Client: The residue that stands out at this site is an arginine, on a helix of the target, with several of the binder's side chains gathered around it. The target is enoyl-CoA hydratase from the Fusarium solani species complex, and the binder is a nanobody.
Target sequence: MDPPKFKNLTLEVVDGAIAIVTLRREFSANSLHPDLLIEWIAAMRWVIAVPEISVVVQTSAGKFFCTGMDFDNWPPPKDELAENMDSFIANFKVLNELLITCDKVLIAAVNGPCAGYGVTCLALYDLVYAVPSSYYFCPFLKWGFSAEGCSTLTFPQIMGHQKASALLLAGERMSAEELSAAGLITKVVGENSLMKDVMEVATRISRCPPGAPAATKNLMLTNNRERLLSINALECVVLRTRLHDPACQAAAAAFTERKKKRASNASRL
Starting nanobody: QVQLVESGGGLVQPGRSLRLSCAASGYNIMGDVSAWYRQAPGKQRELVASIEIFGELFYADSVKGRFTISRDNGKNTVYLQMNSLKPEDTAVYYCNVDDDDYWGQGTQVTVSS

Co-folded model of the target and the binder:
């Protein structure tokens, strides 16, 4: 089995049945650079098209799992703003659709902290295993954004409106144990045993009779898939409106400018 | 509410070390900007070191290689290890979290022979 090669992630197949997708932009804390997003979509499409693969494991290299939108060059120049944002949102919607409609068992192996989409995407996986040192926050409102990744539906479903609001409205940070108690994380595992524990589960699922895991997963999602697809589309429409709002652009620019000022003070001395 | 309590300051001779601590309560500091600033008499407050929201470390050129900022998740505490102290490091040191939103009351560091 010869999976495609990528620059910003690796895709490997274990025992012909388990795909491991590893994000590899550790220098930016695995933020969603447009190229990474395109490659992630391509990796998922390839995996979905291989009938022998029954389990997908999502993990990341380095200290962080995923930190959401890449702010290194935000906002883009004004004359490129609409095209760059619309393209990013369109690809973002596609990635979510692939996760929502996937019949294979999706396992997230959370190797470190998550921010933004790094948190919200976890609810689109079937199983989530996390290291104890991981922490989780959704700073959408701090940057003037609206919530995404279907979290406006999934987080209230999983943890109730009040805990979802702590993440999505108050921007509060939560520990792996708090999210395990809330139901987003399946189990907190040992710091140095994450991939061993995840691969044990993945192997057990991959050895089930063909079609059996998908049949149960499809039944579990019968009442929610269309809702997830609908909320994904609605969230992307609302997010597009937020990203084009001058107040949102100013808030994001101020955040980036304060970071550059701190970096400049270090460089100047 | 949110409280930041600095400790570890004092009077030391040039070339010695100090470790400053900033214990936070009422606020979880993981995944936010954590910083140490200092202000010498008659001067403006200046950045000493920061841990950026996604883990990047910035240091003022005057302290680079001598000071180390770190964070302990379990203790909700930010540290500044200050080695090879010089008289020009004399200042009140302030802990800052959530960008410019929360500040400690400061701890005095005096480097004098």
């Amino acid at each position: 089995m010869d999976p495609p090669k990528f620059k910003n992630l690796t895709l490997e197949v274990v025992d012909g049945a388990i795909a491991i997708v590893t994000l590899r932009r550790e220098f930016s804390a695995n933020s969603l650079h447009p190229d990474l997003l395109i490659e992630w979509i391509a990796a998922m499409r390839w995996v979905i098209a291989v009938p022998e693969i029954s389990v997908v494991v999502q993990t990341s290299a380095g200290k962080f799992f995923c930190t959401g939108m890449d702010f290194d060059n935000w906002p883009p120049p004004k004359d490129e703003l609409a095209e760059n944002m619309d393209s990013f949102i369109a690809n973002f919607k596609v990635l979510n659709e692939l996760l929502i409609t996937c019949d294979k068992v999706l396992i997230a192996a959370v190797n470190g902290p998550c921010a933004g989409y790094g948190v919200t995407c976890l609810a689109l996986y079937d199983l989530v295993y996390a290291v104890p040192s991981s922490y989780y926050f959704c700073p959408f409102l701090k940057w003037g954004f609206s919530a995404e990744g279907c979290s406006t539906l999934t987080f209230p479903q999983i943890m109730g409106h009040q805990k979802a609001s702590a993440l999505l409205l108050a921007g509060e940070r939560m520990s792996a144990e708090e999210l395990s108690a809330a139901g987003l994380i399946t189990k907190v595992v040992g710091e140095n045993s994450l991939m061993k524990d995840v691969m044990e589960v993945a192997t057990r699922i991959s050895r089930c009779p063909p079609g059996a895991p998908a049949a149960t997963k499809n039944l579990m999602l019968t009442n929610n898939r269309e809702r997830l697809l609908s909320i994904n589309a609605l969230e992307c429409v609302v997010l597009r409106t937020r990203l084009h709002d001058p107040a949102c652009q100013a808030a994001a620019a101020a955040f980036t400018e304060r970071k550059k000022k701190r970096a400049s003070n270090a460089s100047r001395l | 509410q949110v409280q930041l309590v600095e400790s570890g300051g004092g009077l030391v001779q040039p070339g010695r070390s100090l470790r400053l601590s900033c214990a936070a309560s009422g606020y979880n500091i993981m995944g936010d900007v954590s910083a140490w600033y200092r202000q010498a008499p008659g001067k403006q407050r200046e950045l000493v070191a920061s841990i950026e929201i996604f883990g990047e470390l910035f240091y003022a050129d005057s302290v680079k290689g001598r000071f180390t900022i770190s964070r302990d998740n379990g203790k909700n505490t930010v540290y500044l290890q200050m080695n090879s102290l010089k008289p020009e490091d004399t200042a009140v040191y302030y802990c800052n979290v959530d960008d410019d939103d929360y500040w400690g009351q400061g701890t005095q560091v005096t480097v004098s022979s």
What surrounds that arginine?

Consultant: It is the target's R262, counting straight along the chain. The binder's E52 and D99 form salt bridges with it, while V33, L47 and F58 lie against it. The target's K142, R173, R258 and K259 add more positive charge nearby, and its D70 and D72 form a small acidic patch. All of this, structures and outcomes alike, is computed by models and has not been measured in an experiment.

Client: The starting design is the first template. Trial 1 is I53->Y + F54->D + D99->E, two neighbors in CDR2 and one acid in CDR3. How does it fare?

Consultant: It is predicted to be tolerated, level with the template, which stays as it is. I53 touches the target's F137 and F255, and Y53 keeps only F255. F54 rests on T67, whereas D54 forms a salt bridge with K259. E99 keeps D99's salt bridges to R258 and R262, probably because the charge is unchanged.

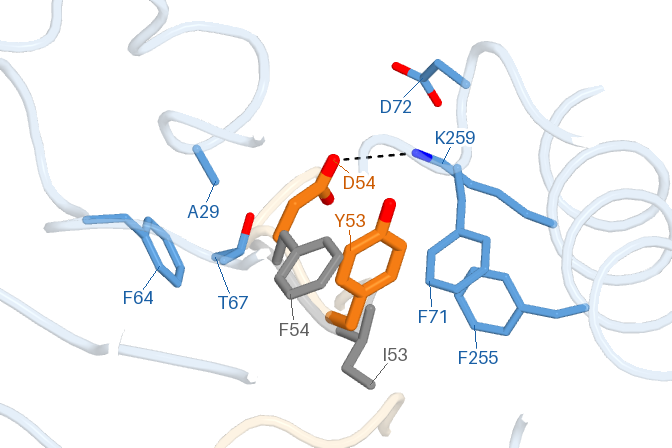
Trial 1, I53->Y and F54->D, with the old side chains gray, the new ones orange, and target residues including T67, F255 and K259 blue. The close-ups each come from a single predicted structure, whose polar contacts are dashed; the description keeps to bonds found in a majority of the models.

Client: Trial 2 is M30->Q + F54->K + D98->Y, one replacement in each CDR. Does it help?

Consultant: By the score it is neither superior nor inferior, so the template stands. Q30 keeps M30's contacts, resting on the target's Y135 and hydrogen-bonding to R173 through its backbone. K54 gains salt bridges with D70 and D72, as its positive charge would allow. Y98 gives up D98's salt bridge with K142 and only leans on that lysine, which may offset the gain.

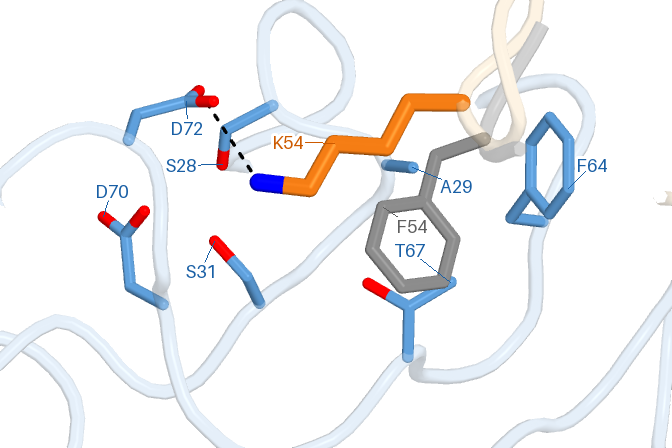
Trial 2, F54->K, shown with target residues including A29, D70 and D72.

Client: Trial 3 is N28->Q + Y59->V, in CDR1 and CDR2. Better or worse?

Consultant: It is predicted to bind better, and both replacements enter the template. Residue 28 changes little, grazing the target's R173 before and after. Y59 only brushes A266, but V59 lies against L269 and pairs backbone to backbone with S267. L57 also gains a backbone pairing with L269. A small greasy side chain plausibly suits this strand better than the bulkier tyrosine, though the two replacements are not tested apart.

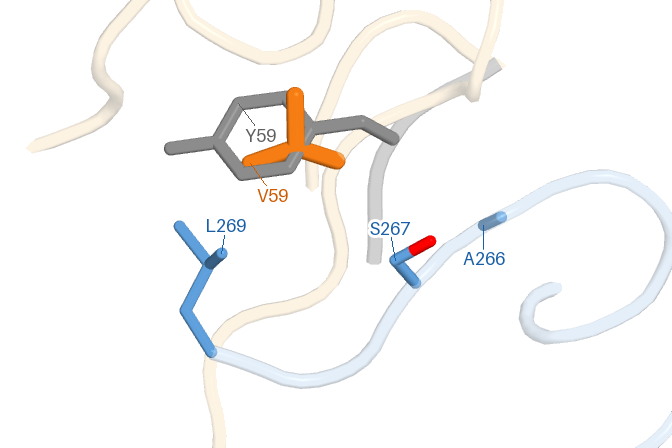
Trial 3, Y59->V, beside the target's A266, S267 and L269.

Client: Trial 4 is Y27->F + F58->P, again in CDR1 and CDR2. What happens?

Consultant: It is predicted to be severely damaging, and the template is kept. There, Y27 grazes the target's R173, and F58 lies against K259, A263 and R268. The model finds no reliable placement for the variant, so its new contacts can't be read. Proline lacks a backbone N-H and may disturb a stretch whose neighbors pair with the target's strand, but Y27->F could share the blame.

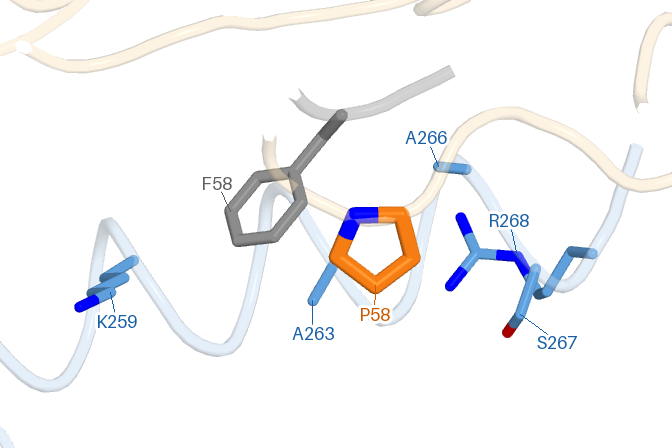
Trial 4, F58->P, with target residues including K259, A263 and R268.

Client: Trial 5 is I29->Y + V33->I + G55->A. All three side chains grow. Is there room?

Consultant: By the score this is far inferior, and the template is unchanged. In it, I29 has no steady contact, V33 rests on the target's R262, and G55 just reaches F64. The variant again has no trustworthy pose. These modest contacts don't explain so large a loss, and nothing shows which replacement matters most.

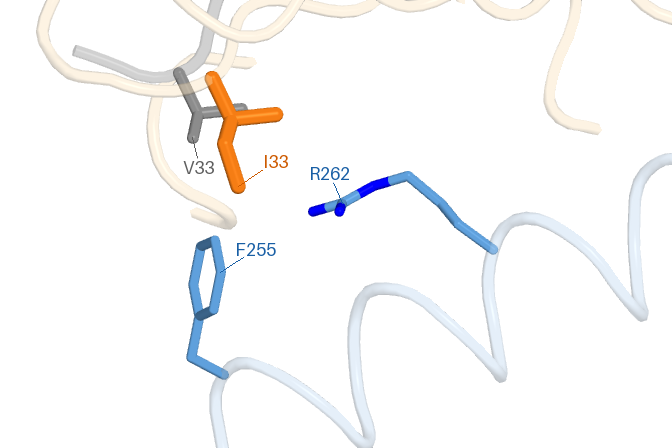
Trial 5, V33->I, near the target's F255 and R262.

Client: Trial 6 is G55->D + D98->E + D100->E. It adds one acid in CDR2 and lengthens two in CDR3. Any effect?

Consultant: It is predicted to be advantageous, and all three replacements are carried forward. D55 forms a salt bridge with the target's K63 and touches F64. E98 trades D98's salt bridge with K142 for new ones with R258 and R262. Residue 100 has no steady contact in either form. Added negative charge facing a basic surface is a likely reason, with the credit shared across the set.

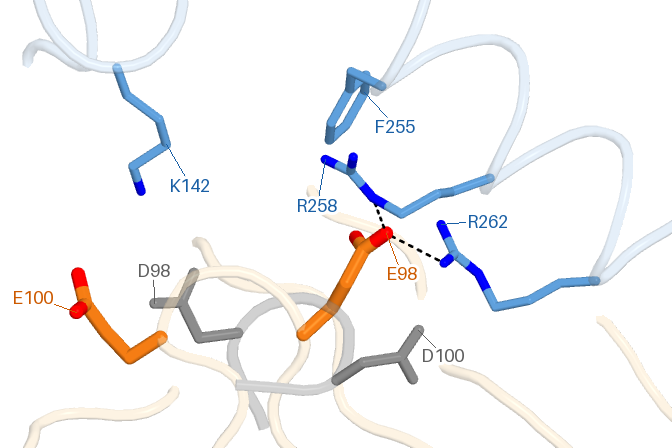
Trial 6, D98->E and D100->E, with the target's K142, F255, R258 and R262.

Client: Trial 7 is V33->E + F58->L, so an acid arrives in CDR1 and a ring leaves CDR2. Does the template gain?

Consultant: No, the pair is predicted to bind far worse, and it is dropped. E33 does form a salt bridge with the target's R262, where V33 only rested on it. L58 still touches A263 and R268 and now R262, but loses K259. Elsewhere, D55 loses its salt bridge with K63, and G31 its backbone hydrogen bond to R173. Those losses may outweigh the new charge pair.

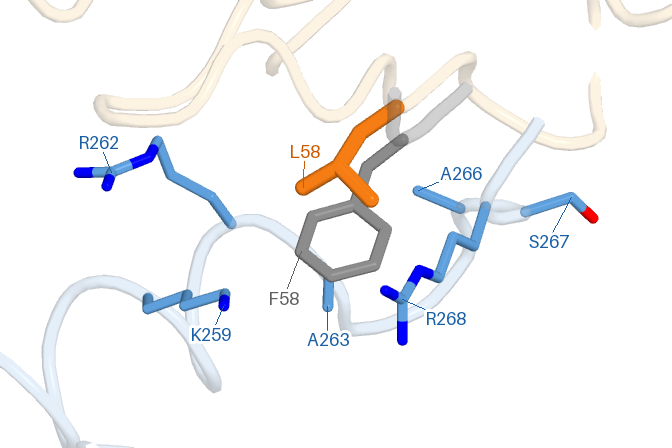
Trial 7, F58->L, among target residues including K259, R262, A263 and R268.

Client: Trial 8 is F54->R + F58->I + D101->S. Two rings leave CDR2, and CDR3 loses a charge. What is the verdict?

Consultant: This set is superior by the score, and it joins the template. F54 sits among the target's A29, F64, T67, A115 and F137. R54 keeps A29 and T67 and adds salt bridges with D70 and D72, a natural match of opposite charges. I58 holds A263 and gains R262, but leaves K259 and R268. Residue 101 has no steady contact before or after. How much each replacement contributes remains open.

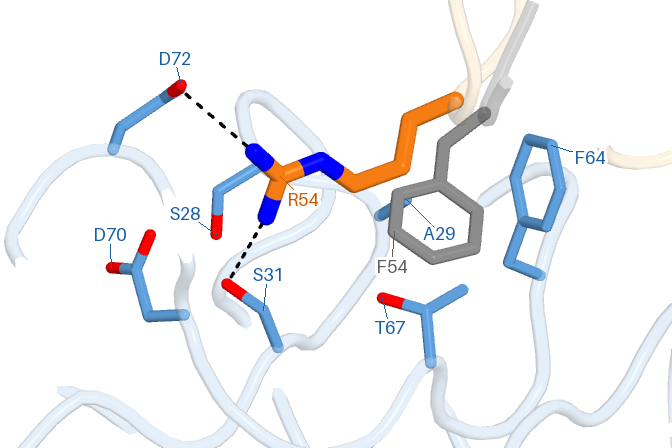
Trial 8, F54->R, with target residues including A29, T67, D70 and D72.

Client: Trial 9 is Y27->F + I29->V + L57->V, three conservative-looking replacements. Are they harmless?

Consultant: They are predicted to be highly damaging together, so the template stays. Y27 hydrogen-bonds to the target's R173 and lies against it; F27, without the hydroxyl, has no steady contact. V29 gains a backbone hydrogen bond to R173. V57, however, loses both L57's backbone pairing with L269 and its contact with that side chain. The loss of polarity at 27 is a plausible factor, but not an isolated one.

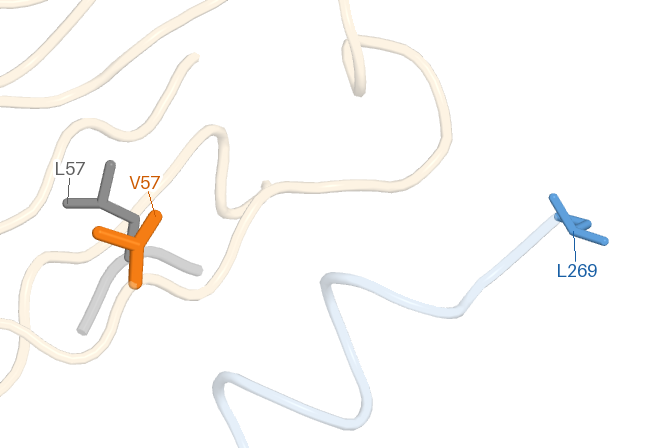
Trial 9, L57->V, beside the target's L269.

Client: Trial 10 is Y27->H + I29->G, both in CDR1. Can histidine stand in for tyrosine?

Consultant: Not in this pairing, which is far inferior by the score; the template holds. H27 only skims the target's E172 and R173, losing Y27's hydrogen bond. G29 touches nothing steadily, and I29 did little more. The whole pose shifts, and M30 loses its contacts with Y135 and R173. Glycine's flexibility may contribute, but the two replacements can't be separated.

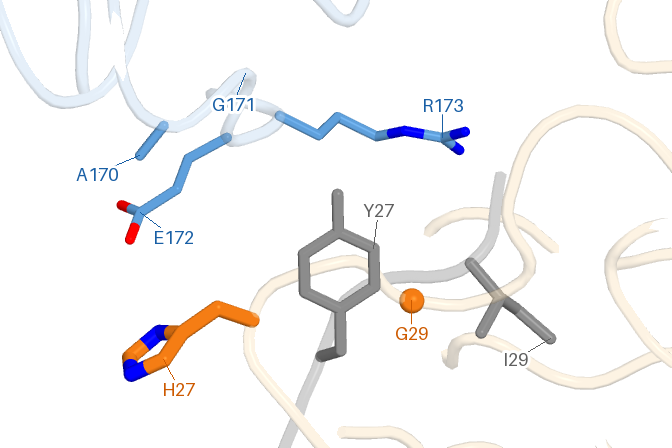
Trial 10, Y27->H and I29->G, with the target's A170, G171, E172 and R173.

Client: Trial 11 is Q28->N + V59->Y, which restores two starting residues. Does the template miss them?

Consultant: The reversal is predicted to bind worse, so Q28 and V59 remain. N28 still lies against the target's R173 but loses Q28's backbone hydrogen bond to it. Y59 loses both the backbone pairing with S267 and the contact with L269. That agrees with trial 3, and tyrosine's bulk again looks like a poor fit, although the same two positions change together both times.

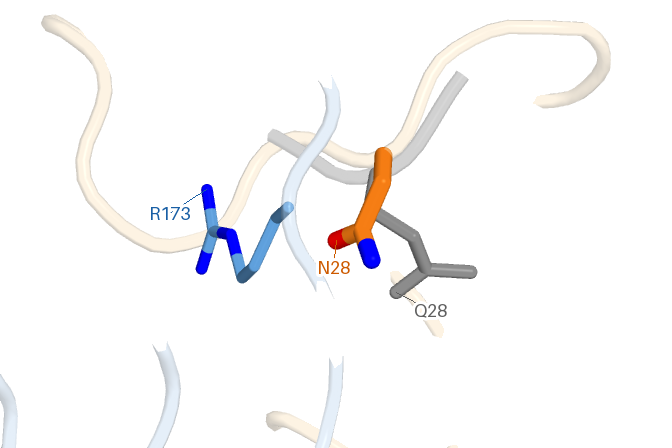
Trial 11, Q28->N, next to the target's R173.

Client: Trial 12 is S50->G + E52->F + D99->N, removing two acids. Can the site spare them?

Consultant: It is predicted to be profoundly damaging, and the template is retained. E52 forms a salt bridge with the target's R262, and D99 with both R258 and R262; S50 only grazes R262. The variant has no dependable pose. Neither phenylalanine nor asparagine carries the negative charge those arginines attract, which probably contributes.

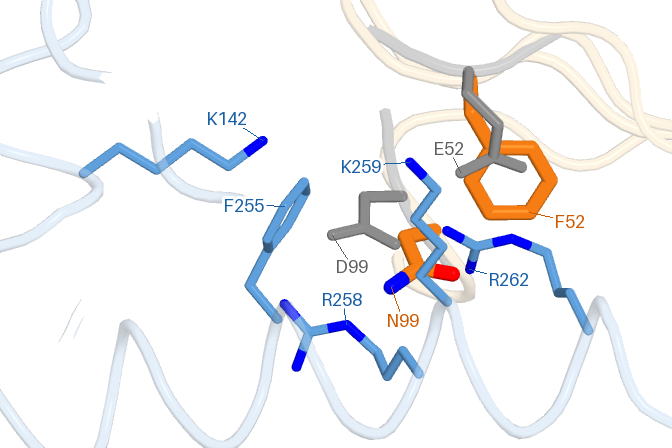
Trial 12, E52->F and D99->N, with the variant laid onto the earlier design's pose near target residues including R258, K259 and R262.

Client: Trial 13 is D32->G + R54->D, removing one charge and reversing another. How does that go?

Consultant: It is inferior by the score, and the template keeps both residues. G32 can't replace D32's salt bridge with the target's K142, though E98 picks that one up. D54 loses R54's salt bridges with D70 and D72 and makes only glancing contacts, including with K259. An acid has no attraction to that acidic patch, a likely part of the cost.

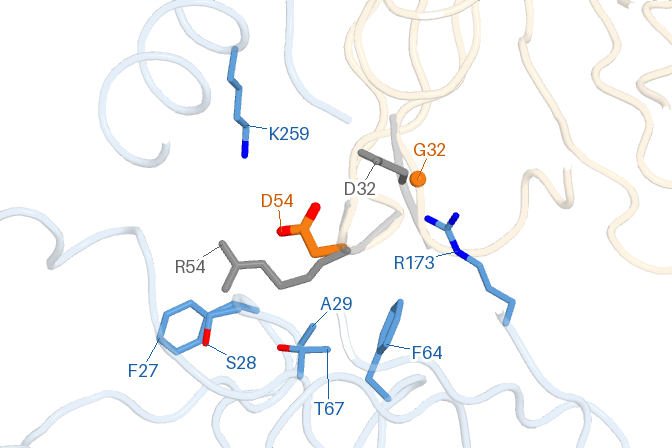
Trial 13, D32->G and R54->D, with target residues including A29, T67, R173 and K259.

Client: Trial 14 is Y27->D + D99->S + E100->H, one replacement in CDR1 and two in CDR3. Is it any better?

Consultant: No, it is predicted to bind far worse, and the template is untouched. D27 loses Y27's contacts with the target's R173. S99 gives up salt bridges with R258 and R262, and H100 gives up one with R262. E98 gains salt bridges to both arginines, yet that doesn't rescue the score. Less negative charge in CDR3 is a reasonable suspect, alongside the change at 27.

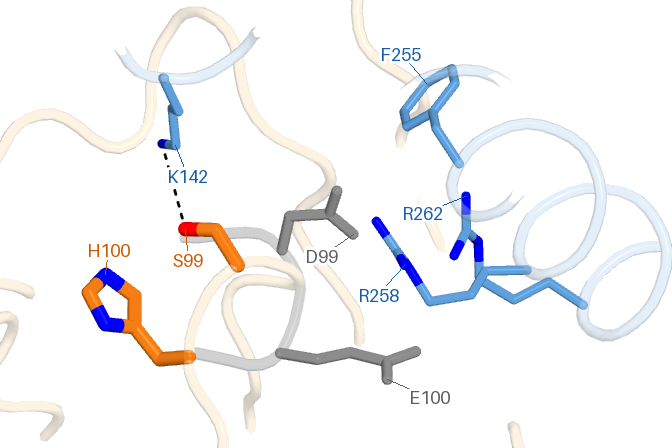
Trial 14, D99->S and E100->H, with the target's K142, F255, R258 and R262.

Client: Trial 15 is G31->S + V59->Y, in CDR1 and CDR2. What does the model say?

Consultant: It is predicted to be strongly damaging, and the template does not change. S31 settles against the target's F137, where G31 made only light contacts. Y59 again loses the pairing with S267 and the contact with L269, merely grazing A266. Tyrosine's size probably hurts here too, but the contacts don't show why this drop exceeds trial 11's.

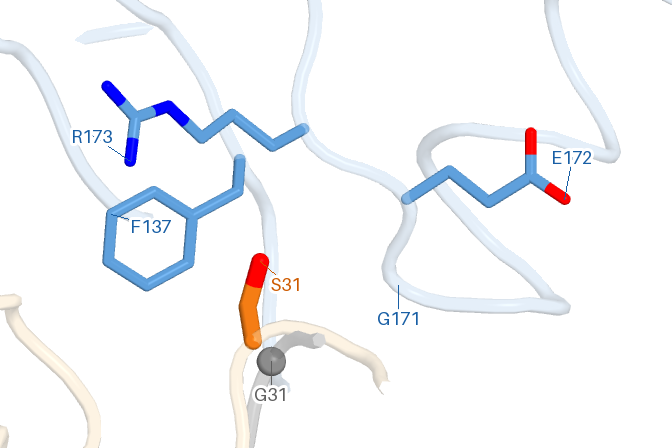
Trial 15, G31->S, with the old binder laid onto the new pose near the target's F137, G171, E172 and R173.

Client: Which design ends up on top?

Consultant: The template from trial 8, which carries the replacements of trials 3, 6 and 8. It is predicted to be far superior to the starting design, with moderate confidence in its interface.
Best design: QVQLVESGGGLVQPGRSLRLSCAASGYQIMGDVSAWYRQAPGKQRELVASIEIRDELIVADSVKGRFTISRDNGKNTVYLQMNSLKPEDTAVYYCNVEDESYWGQGTQVTVSS

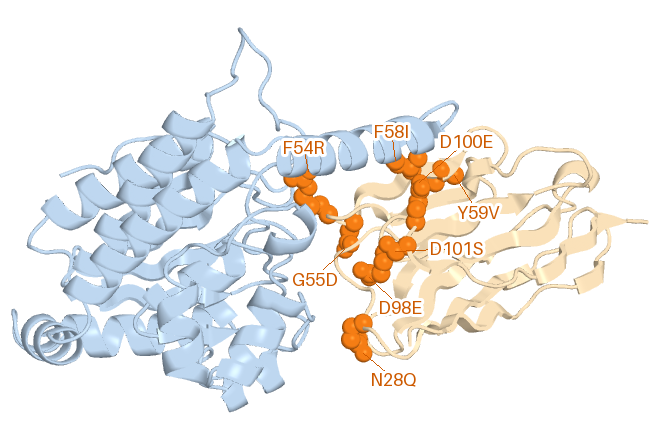
The whole complex, with the target pale blue, the binder pale orange, and the side chains that differ from the start as orange spheres.

Client: So what does this target want from a binder?

Consultant: The predictions favor acids facing its basic surface. At 99, aspartate or glutamate keeps the salt bridges with the target's R258 and R262, while the sets with asparagine or serine fare far worse. E52 and E98 serve the same region, and D55 reaches K63.

Position 54 favors a long, positive side chain toward D70 and D72. Arginine is in the best design, and lysine is tolerated. Aspartate is tolerated in the starting design but sits in a losing set later.

Along the target's strand, V59 is favored over tyrosine in all three trials that compare them, always with a partner change. L57 is worth keeping for its pairing with L269. At 58, phenylalanine and isoleucine both appear in successful templates, while the sets with proline or leucine fail.

In CDR1, Y27 looks valuable beside R173: every set replacing it, with phenylalanine, histidine or aspartate, is far worse. V33 is best left alone, since isoleucine and glutamate both sit in failed sets. What to avoid, then, is stripping acids from around R258 and R262, putting an acid at 54 in the best design, or placing tyrosine at 59. Because the replacements come in groups, these are leanings to test one at a time, not settled rules.